# Antibody Fv design against a Bacteroides T9SS sorting domain protein

This site asked a binder to cover exposed hydrophobic side chains on β-strands while accommodating the lysines beside them, whose charges are costly to bury without a partner. The target was the T9SS type A sorting domain-containing protein from Bacteroides cellulosilyticus, and the binder was an antibody Fv. All structures and binding effects described here were predicted, not measured.

Target sequence: MYRSIDINKEGNIKIKYELKQNNDISLLLYDLEGRQLFAKSAVSQLSGHYHETIQIEKQSRGKYLLIIIVGDKKYVEKIVKF

Starting design: VH: QVQLQQSGAELVKPGASVKLSCKASGYTFTRFLIYWVKQRPGQGLEWIGEIYPGNGNTNFNEKFKSKATLTVDKSSSTAYMQLSSLTSEDSAVYYCTREFVQDYWGQGTLVTVSA VL: DIQMTQSPASLSVSVGETVTITCRASENVYDMLAWYQQKQGKSPQLLVYAADLLGDGVPSRFSGSGSGTQYSLKINSLQSEDFGSYYCQHSSMTPLTFGGGTKLEIK

A model of the two together, with the target as the first chain:
Amino acid sequence: MYRSIDINKEGNIKIKYELKQNNDISLLLYDLEGRQLFAKSAVSQLSGHYHETIQIEKQSRGKYLLIIIVGDKKYVEKIVKF
Amino acid sequence: QVQLQQSGAELVKPGASVKLSCKASGYTFTRFLIYWVKQRPGQGLEWIGEIYPGNGNTNFNEKFKSKATLTVDKSSSTAYMQLSSLTSEDSAVYYCTREFVQDYWGQGTLVTVSA
Amino acid sequence: DIQMTQSPASLSVSVGETVTITCRASENVYDMLAWYQQKQGKSPQLLVYAADLLGDGVPSRFSGSGSGTQYSLKINSLQSEDFGSYYCQHSSMTPLTFGGGTKLEIK
Repeated sequence: MYRSIDINKEGNIKIKYELKQNNDISLLLYDLEGRQLFAKSAVSQLSGHYHETIQIEKQSRGKYLLIIIVGDKKYVEKIVKF
Repeated sequence: QVQLQQSGAELVKPGASVKLSCKASGYTFTRFLIYWVKQRPGQGLEWIGEIYPGNGNTNFNEKFKSKATLTVDKSSSTAYMQLSSLTSEDSAVYYCTREFVQDYWGQGTLVTVSA
Repeated sequence: DIQMTQSPASLSVSVGETVTITCRASENVYDMLAWYQQKQGKSPQLLVYAADLLGDGVPSRFSGSGSGTQYSLKINSLQSEDFGSYYCQHSSMTPLTFGGGTKLEIK
């Protein structure tokens, strides 16, 4: 799956991705202590290009894990907040 | 304390099905993926597939896609794996595991497929 | 699928020695790499996650390192309770896969 994940100057996660066909999308964000900070669960989406923002400006500097579930695939991304 | 308690050993005949359970406690069941692992005697570990209890979504290793079915019961904080059309190749210990950040493992369930 | 090649397959060492076990991924796993210890008859137990973070209660003689496609588990000053099997696992994307394992025996 094409995707691009970045963290902006405000400390928010920007996620860009393309769906080549209609699919269900889940986005889950965790800190390394296991606290779930964000959940978007099984949202049906048409094919196309998407931009998502997860607000973490109030969270500590450090590492986070983003889980992206697209249909029958899961991707895990490590995110560093400076 | 995070704990995964698995159901007891199973002795089953070829061609039958078996349903294994994994009861979670010590954390919010719907917030963490649970995955299942197979280990045949004297062999390594194979990832079977996973389920997100928050919405019931599953992902499978292609090798196990027609063999295993994963479900959850949110009210009892229990995950299930059903294995179908059993053969001697399915004789193994099966583990459930809570994913992220630190994986926690159940104690394992021995399945023996015997004529 | 990402294949994990773990080496060595077995190792015989004395108490007090330093051991390094390696794991090579067929493609980048982006530090989503864990190490497990398994004693005979027991479930695997987490040692290291996210390449270099120790699990709760894991002795500091264990350490993980690496990036990209190459990762290592190091055991300093080996203790008698450290023998058993060791597995790496990536979790970068589905399917998750394990290394073939390293059997660590006391010489």

Numbering is sequential along each chain and follows no antibody scheme. Binder residues are marked VH or VL, and unmarked residues belong to the target. In the starting model, CDR-H3 lay against L32, L65, I67 and V76, CDR-H1 met Y30 and Q36, and CDR-L3 ran alongside K74 to V76. Each candidate was built on the incumbent, the best design so far, and compared with it. Replacements were carried forward only where stated.

1. In the presence of VH F100S, predicted binding appeared greatly diminished. This CDR-H3 phenylalanine had rested on target L65, I67 and V76, and with serine the Fv could not be placed reliably. A small hydroxyl side chain probably could not cover that hydrophobic surface.

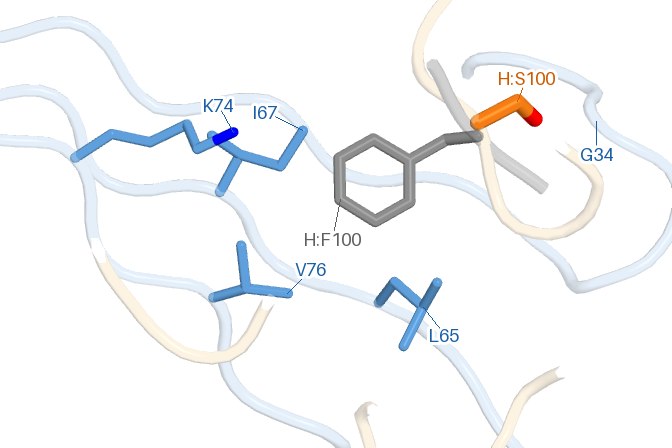
VH F100S laid onto the earlier pose near target L65, I67 and V76, with the old side chain gray, the new one orange and target residues blue. These views use one predicted model apiece and draw its polar contacts as dashes; the text goes by what most predictions agree on, which may be fewer bonds.

2. Tried VH Y52L + VH T58L + VH V101D + VL M93W; binding dropped sharply, per model. Previously VH Y52 had touched L28, VH V101 had touched L32 and L65, and VL M93 had met Y75. No dependable pose emerged. Placing aspartate among leucines was a plausible cause, though it was not tested alone.

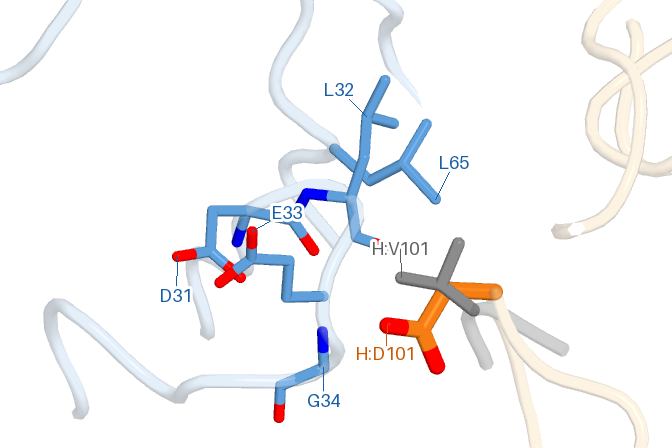
VH V101D beside target D31, L32, E33 and L65.

3. Binding after VH R31D + VH F32Y + VH E99M + VL T94P was predicted to be much weaker. The pose became uncertain. Target K74 had formed a salt bridge with VH E99 and backbone hydrogen bonding with VL T94. Methionine has no charge and proline no backbone NH, so both interactions may have suffered.

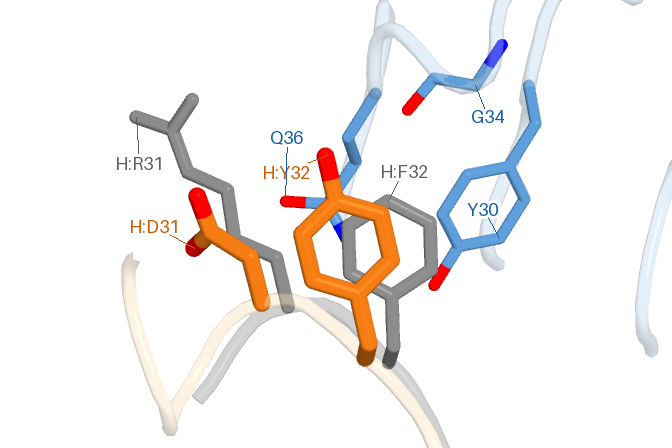
VH F32Y + VH R31D laid onto the earlier pose near target Y30, G34 and Q36.

4. What VH N59D + VH F100M + VL T94N did to modelled binding, relative to the incumbent, was reduce it severely. The replacements altered the hydrophobic contact at VH 100 along with residues hydrogen-bonded to the backbone of target K73 and K74. Without a trustworthy new structure, the loss could not be traced to any one of them.

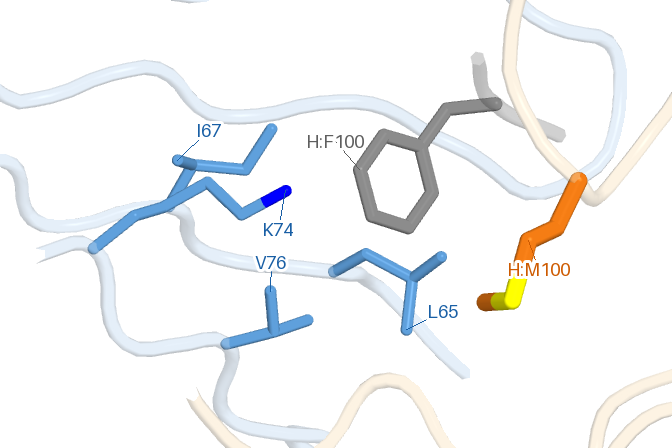
VH F100M laid onto the earlier pose near target L65, I67, K74 and V76.

5. As for VH R31H, it was predicted to bind the target better. Histidine kept this CDR-H1 position's backbone hydrogen bond to target Y30 and its packing against Q36, while VH L33 slipped away from I67. These contacts did not explain the gain, although shedding a positive charge may have suited a lysine-rich site. This candidate became the incumbent.

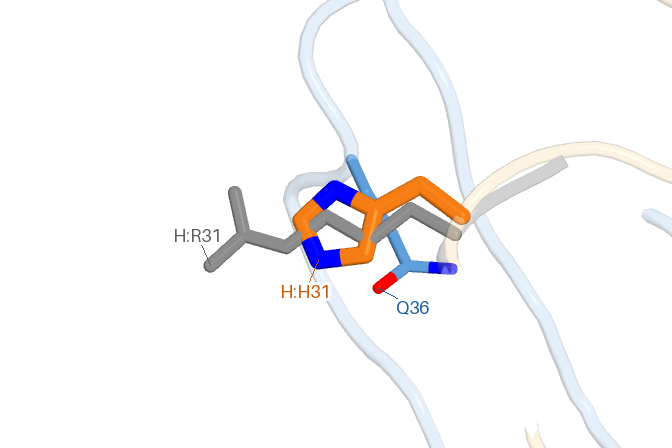
VH R31H beside target Q36.

6. With VH F100H + VH V101L + VL S92D in place, the target was engaged far worse than by the incumbent, according to the model. VH F100 had covered I67 and V76, VH V101 had met L32 and G34, and VL S92 had paired with the V76 backbone. The candidate found no convincing pose. Polar histidine may have matched the hydrophobic patch poorly, but the other replacements could also have contributed.

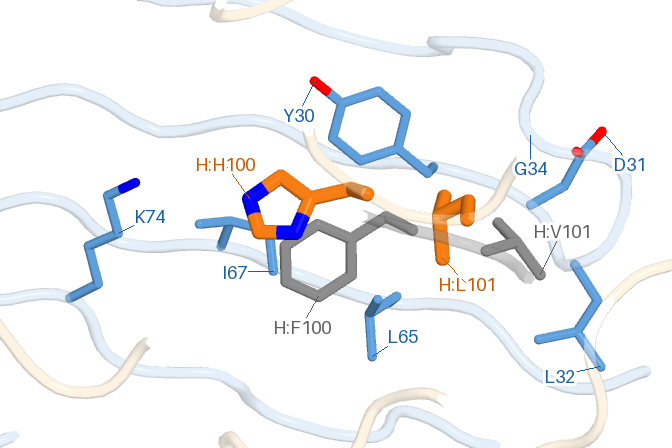
VH F100H + VH V101L near target L32, G34, L65 and I67.

7. In the presence of VH L33A + VH N59Q + VL L53T, computed binding appeared much diminished. Glutamine preserved the contacts with D72 and K73, but VL 53 lost target L32 and VH 33 lost its already marginal contact. VH F100 moved from I67 toward target Y30, D31 and L32, and the salt bridge from VH K65 to D72 disappeared. The two leucines may have helped seat the Fv.

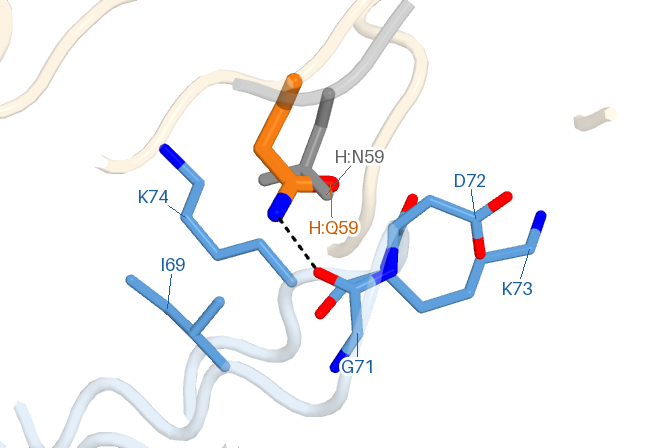
VH N59Q near target D72, K73 and K74.

8. Tried VH E50L + VH F100V + VL Y49E; binding fell steeply, per model. Leucine could not keep the salt bridge from VH E50 to K74, valine had less reach toward I67 and V76, and glutamate put charge near target L32. Any of these could have hurt, and the new arrangement was too uncertain to tell which.

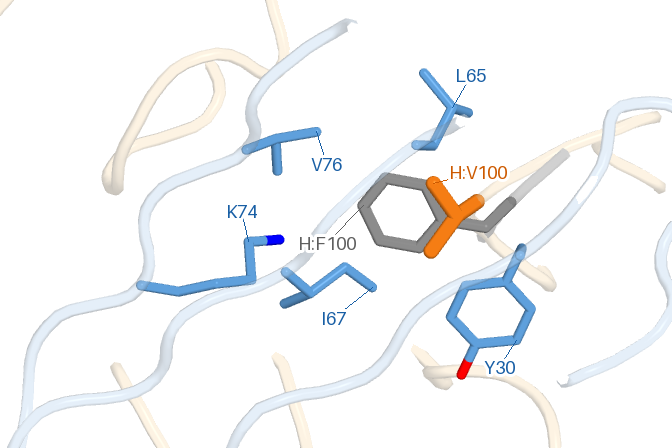
VH F100V laid onto the earlier pose near target L65, I67 and V76.

9. Predicted binding after VH L33F + VL Y30E + VL M93R was much stronger. Where leucine had only grazed the target, VH F33 packed against I69 and K74. VL 30, previously without a steady partner, gained a salt bridge to R3 and contact with Y75, while VL 93 moved from Y75 to K73. The pose shifted, bringing VH V101 onto target Y30 and taking VH Y52 off L28. Fuller packing and the new charge pair probably helped, in unknown shares. All three replacements were carried forward.

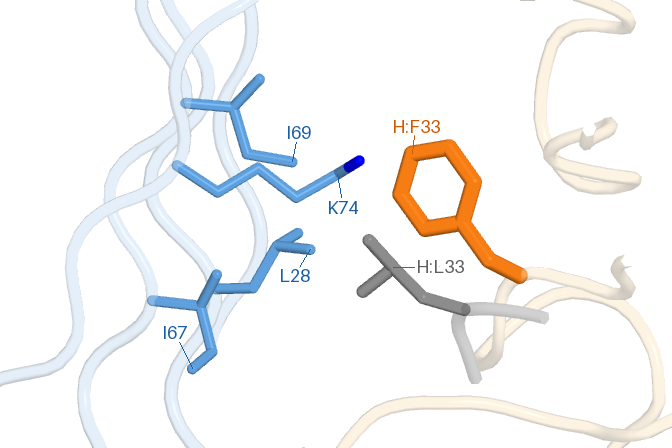
VH L33F near target L28, I67, I69 and K74.

10. The computed effect of VH F32L + VH F33L + VH Y52W + VH F100L was to reduce binding relative to the incumbent. VH 52 exchanged a hydrogen bond to Q36 for packing against S26, S41, A42 and I69. However, VH 32 lost G34, VH 33 only brushed I69 and K74, and VH 100 had no lasting contact. Leucine apparently kept the hydrophobicity of the rings without their reach.

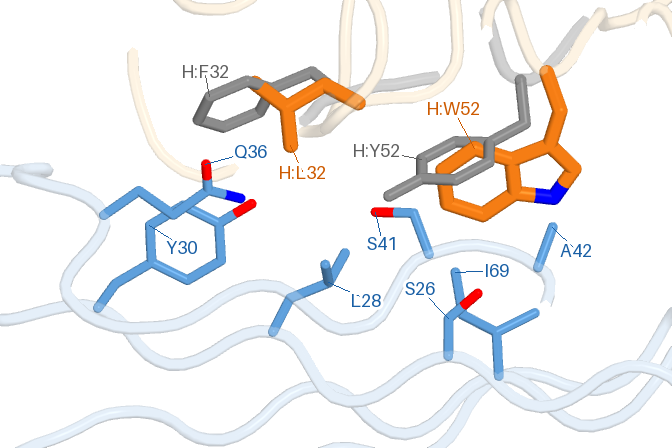
VH Y52W + VH F32L near target S26, Y30, S41 and I69, with the old binder laid onto the new pose.

11. As for VH H31D + VH F32Y + VL E30D, it bound far worse in the model. CDR-H1 gained a hydrogen bond to the G34 backbone but lost its hydrogen bonding to Q36. VL 30 left R3 and Y75 for a salt bridge with K73. Aspartate may have been too short to do glutamate's job there, though that replacement was not isolated.

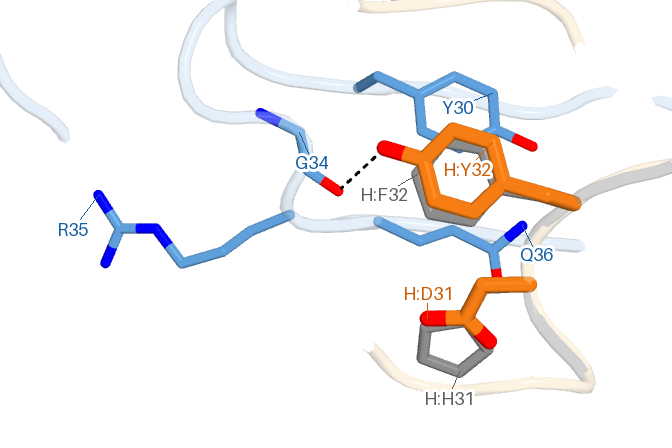
VH F32Y + VH H31D near target Y30, G34 and Q36.

12. With VH H31R + VH F100P + VL E30D + VL R93N in place, predicted engagement was worse than the incumbent's. The pose shifted, with proline against target Y30 and I67 and VL N93 against Y75 instead of K73. VH 31 lost its hydrogen bonding to Q36, and the shortened VL 30 had no steady partner. These losses may have outweighed new packing by VH F33 against L28 and I67.

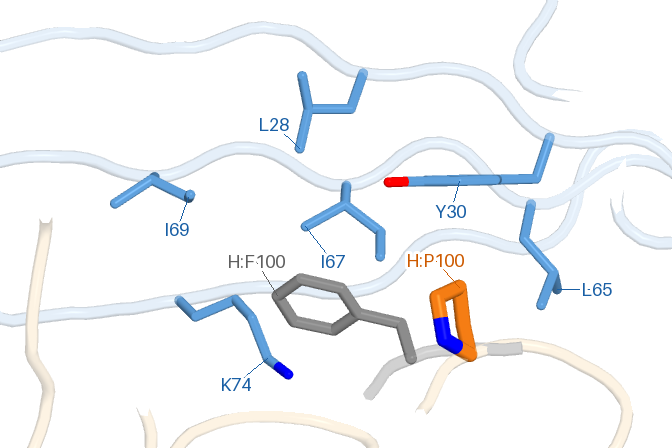
VH F100P near target Y30, I67 and K74.

13. In the presence of VH Y52I + VH P53T + VH G54Y + VH D103P, predicted binding appeared enhanced. In CDR-H2, VH 52 gave up its hydrogen bond to Q36, while VH Y54 made one to S41, where glycine had made no steady contact. VH 53 and VH 103 stayed off the target, and VH F100 traded K74 for I69. Either the new hydrogen bond or altered loop shapes could have helped. All four replacements entered the incumbent.

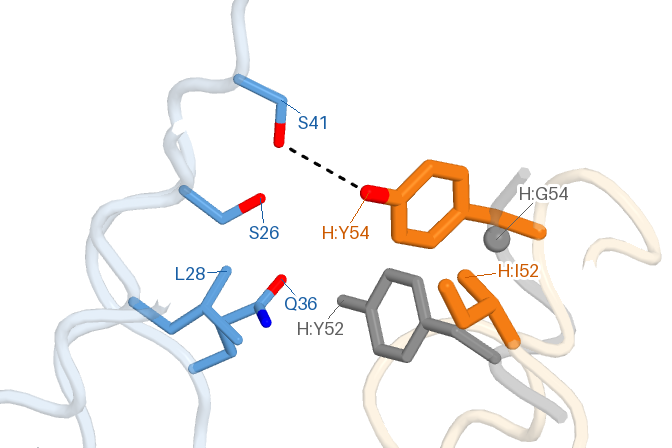
VH Y52I + VH G54Y near target S26, L28, Q36 and S41.

14. Tried VH H31L; binding dropped, per model. Leucine retained the backbone hydrogen bond to target Y30 and still lay against Q36, but the backbone hydrogen bond to Q36 was gone. Compact, polar histidine seemed to suit this glutamine better than either leucine or the original arginine.

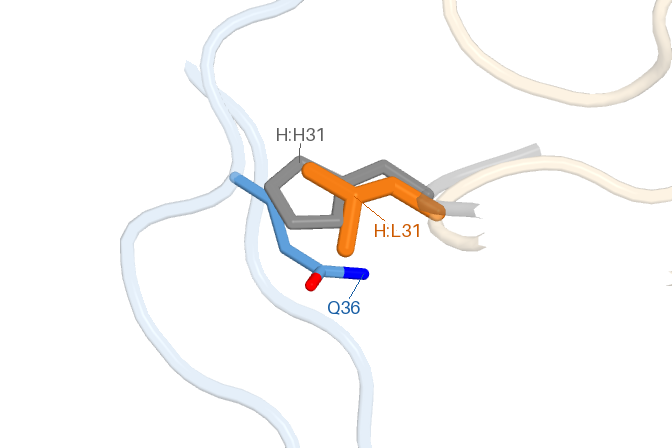
VH H31L beside target Q36.

15. Binding after VH F100G + VL E30F + VL Y49F + VL D52Y was computed to be far weaker. Glycine removed a ring that by then spanned target L28, Y30, I67 and I69, and the acids paired with R3 and K78 were also gone. The model settled on no clear pose, consistent with losing packing and charge pairing together.

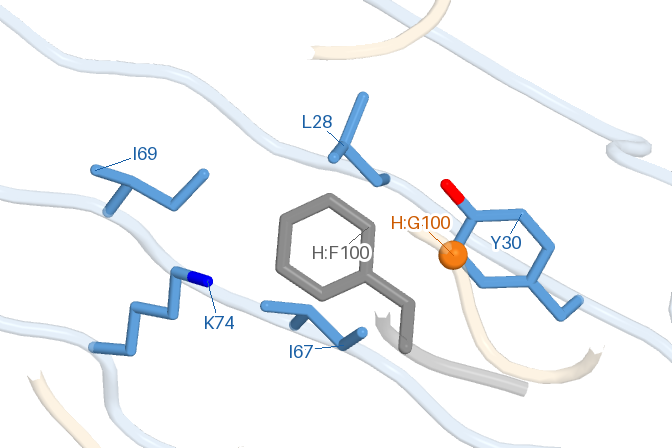
VH F100G near target L28, Y30, I67 and I69.

16. What VH H31D + VH E99G + VL R93D did to predicted binding was reduce it greatly. The original residues had met Y30 and Q36, bridged to K74, and lain against D72 and K73, respectively. No reliable complex was obtained. Removing a partner of K74 and placing an acid near D72 were both plausible penalties.

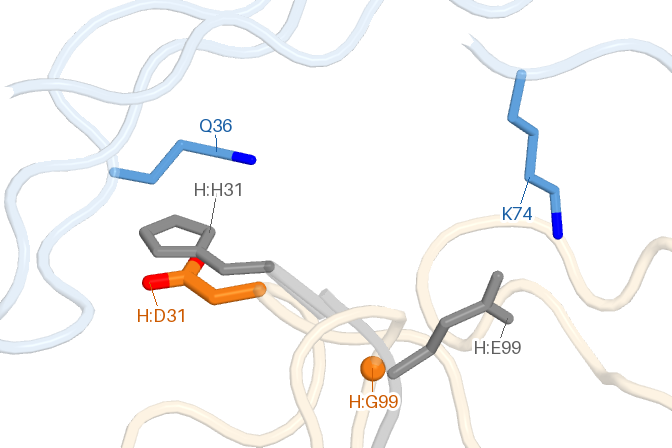
VH H31D + VH E99G laid onto the earlier pose near target Q36 and K74.

17. As for VL D31P, it was expected to bind worse. This CDR-L1 position exchanged its salt bridge with K78 for packing against V76 and K78, and neighbouring VL E30 lost R3 and Y75. Proline probably reshaped the loop as well as removing a useful charge.

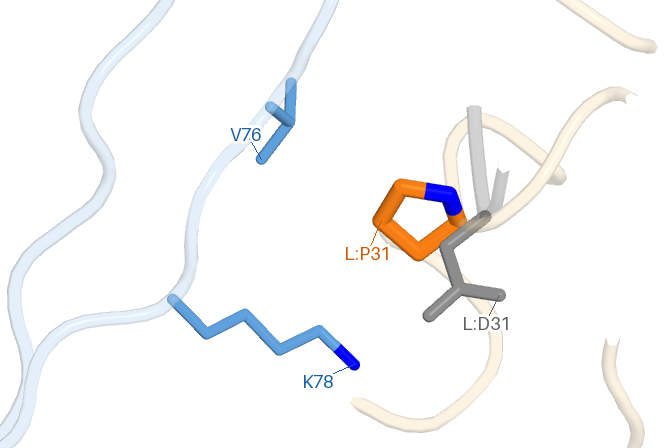
VL D31P beside target V76 and K78.

18. With VL R93K in place, the target was engaged about as well as by the incumbent, per model. Lysine kept the contact with K73 but not D72, while VH H31 gained a hydrogen bond to Q36. Either long, basic side chain seemed acceptable, and the incumbent was retained.

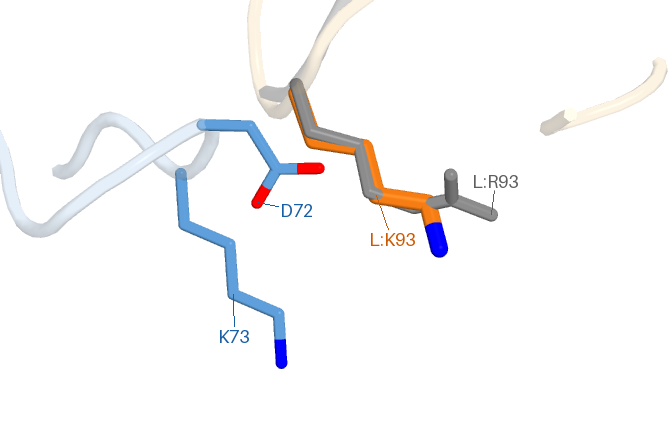
VL R93K beside target D72 and K73.

The best design was candidate 13, predicted to bind far better than the start. It carried VH R31H + VH L33F + VH Y52I + VH P53T + VH G54Y + VH D103P + VL Y30E + VL M93R, and its interface was modelled with confidence.

Final design: VH: QVQLQQSGAELVKPGASVKLSCKASGYTFTHFFIYWVKQRPGQGLEWIGEIITYNGNTNFNEKFKSKATLTVDKSSSTAYMQLSSLTSEDSAVYYCTREFVQPYWGQGTLVTVSA VL: DIQMTQSPASLSVSVGETVTITCRASENVEDMLAWYQQKQGKSPQLLVYAADLLGDGVPSRFSGSGSGTQYSLKINSLQSEDFGSYYCQHSSRTPLTFGGGTKLEIK

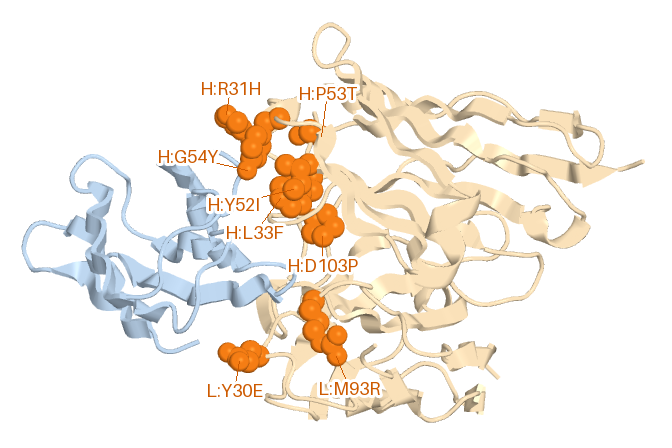
The final complex, with the target pale blue, the binder pale orange and side chains that differ from the start as orange spheres.

The predictions favored a hydrophobic centre, with phenylalanine at VH 100 over target L28, Y30, I67 and I69, supported by VH V101 and by aromatic rings at VH 32 and VH 33. Around it they favored acids facing the target's basic residues: VH E50 and VH E99 at K74, VL D31 and VL D52 at K78, and glutamate at VL 30 to reach R3. At the edges, they favored histidine at VH 31 and accepted arginine or lysine at VL 93. VH Y54 hydrogen-bonded to S41, and the backbones of VL S92 and VL T94 paired with K74 and D72, having begun at V76 and K74.

The predictions argued against serine at VH 100, leucine or arginine at VH 31, and proline at VL 31, each on the evidence of a single replacement. Support for VH F33, VH Y54 and VL E30 came only from combined replacements. With the same caution, the predictions disfavored shrinking the central rings, putting charge on the hydrophobic patch, and removing or shortening the acids around it.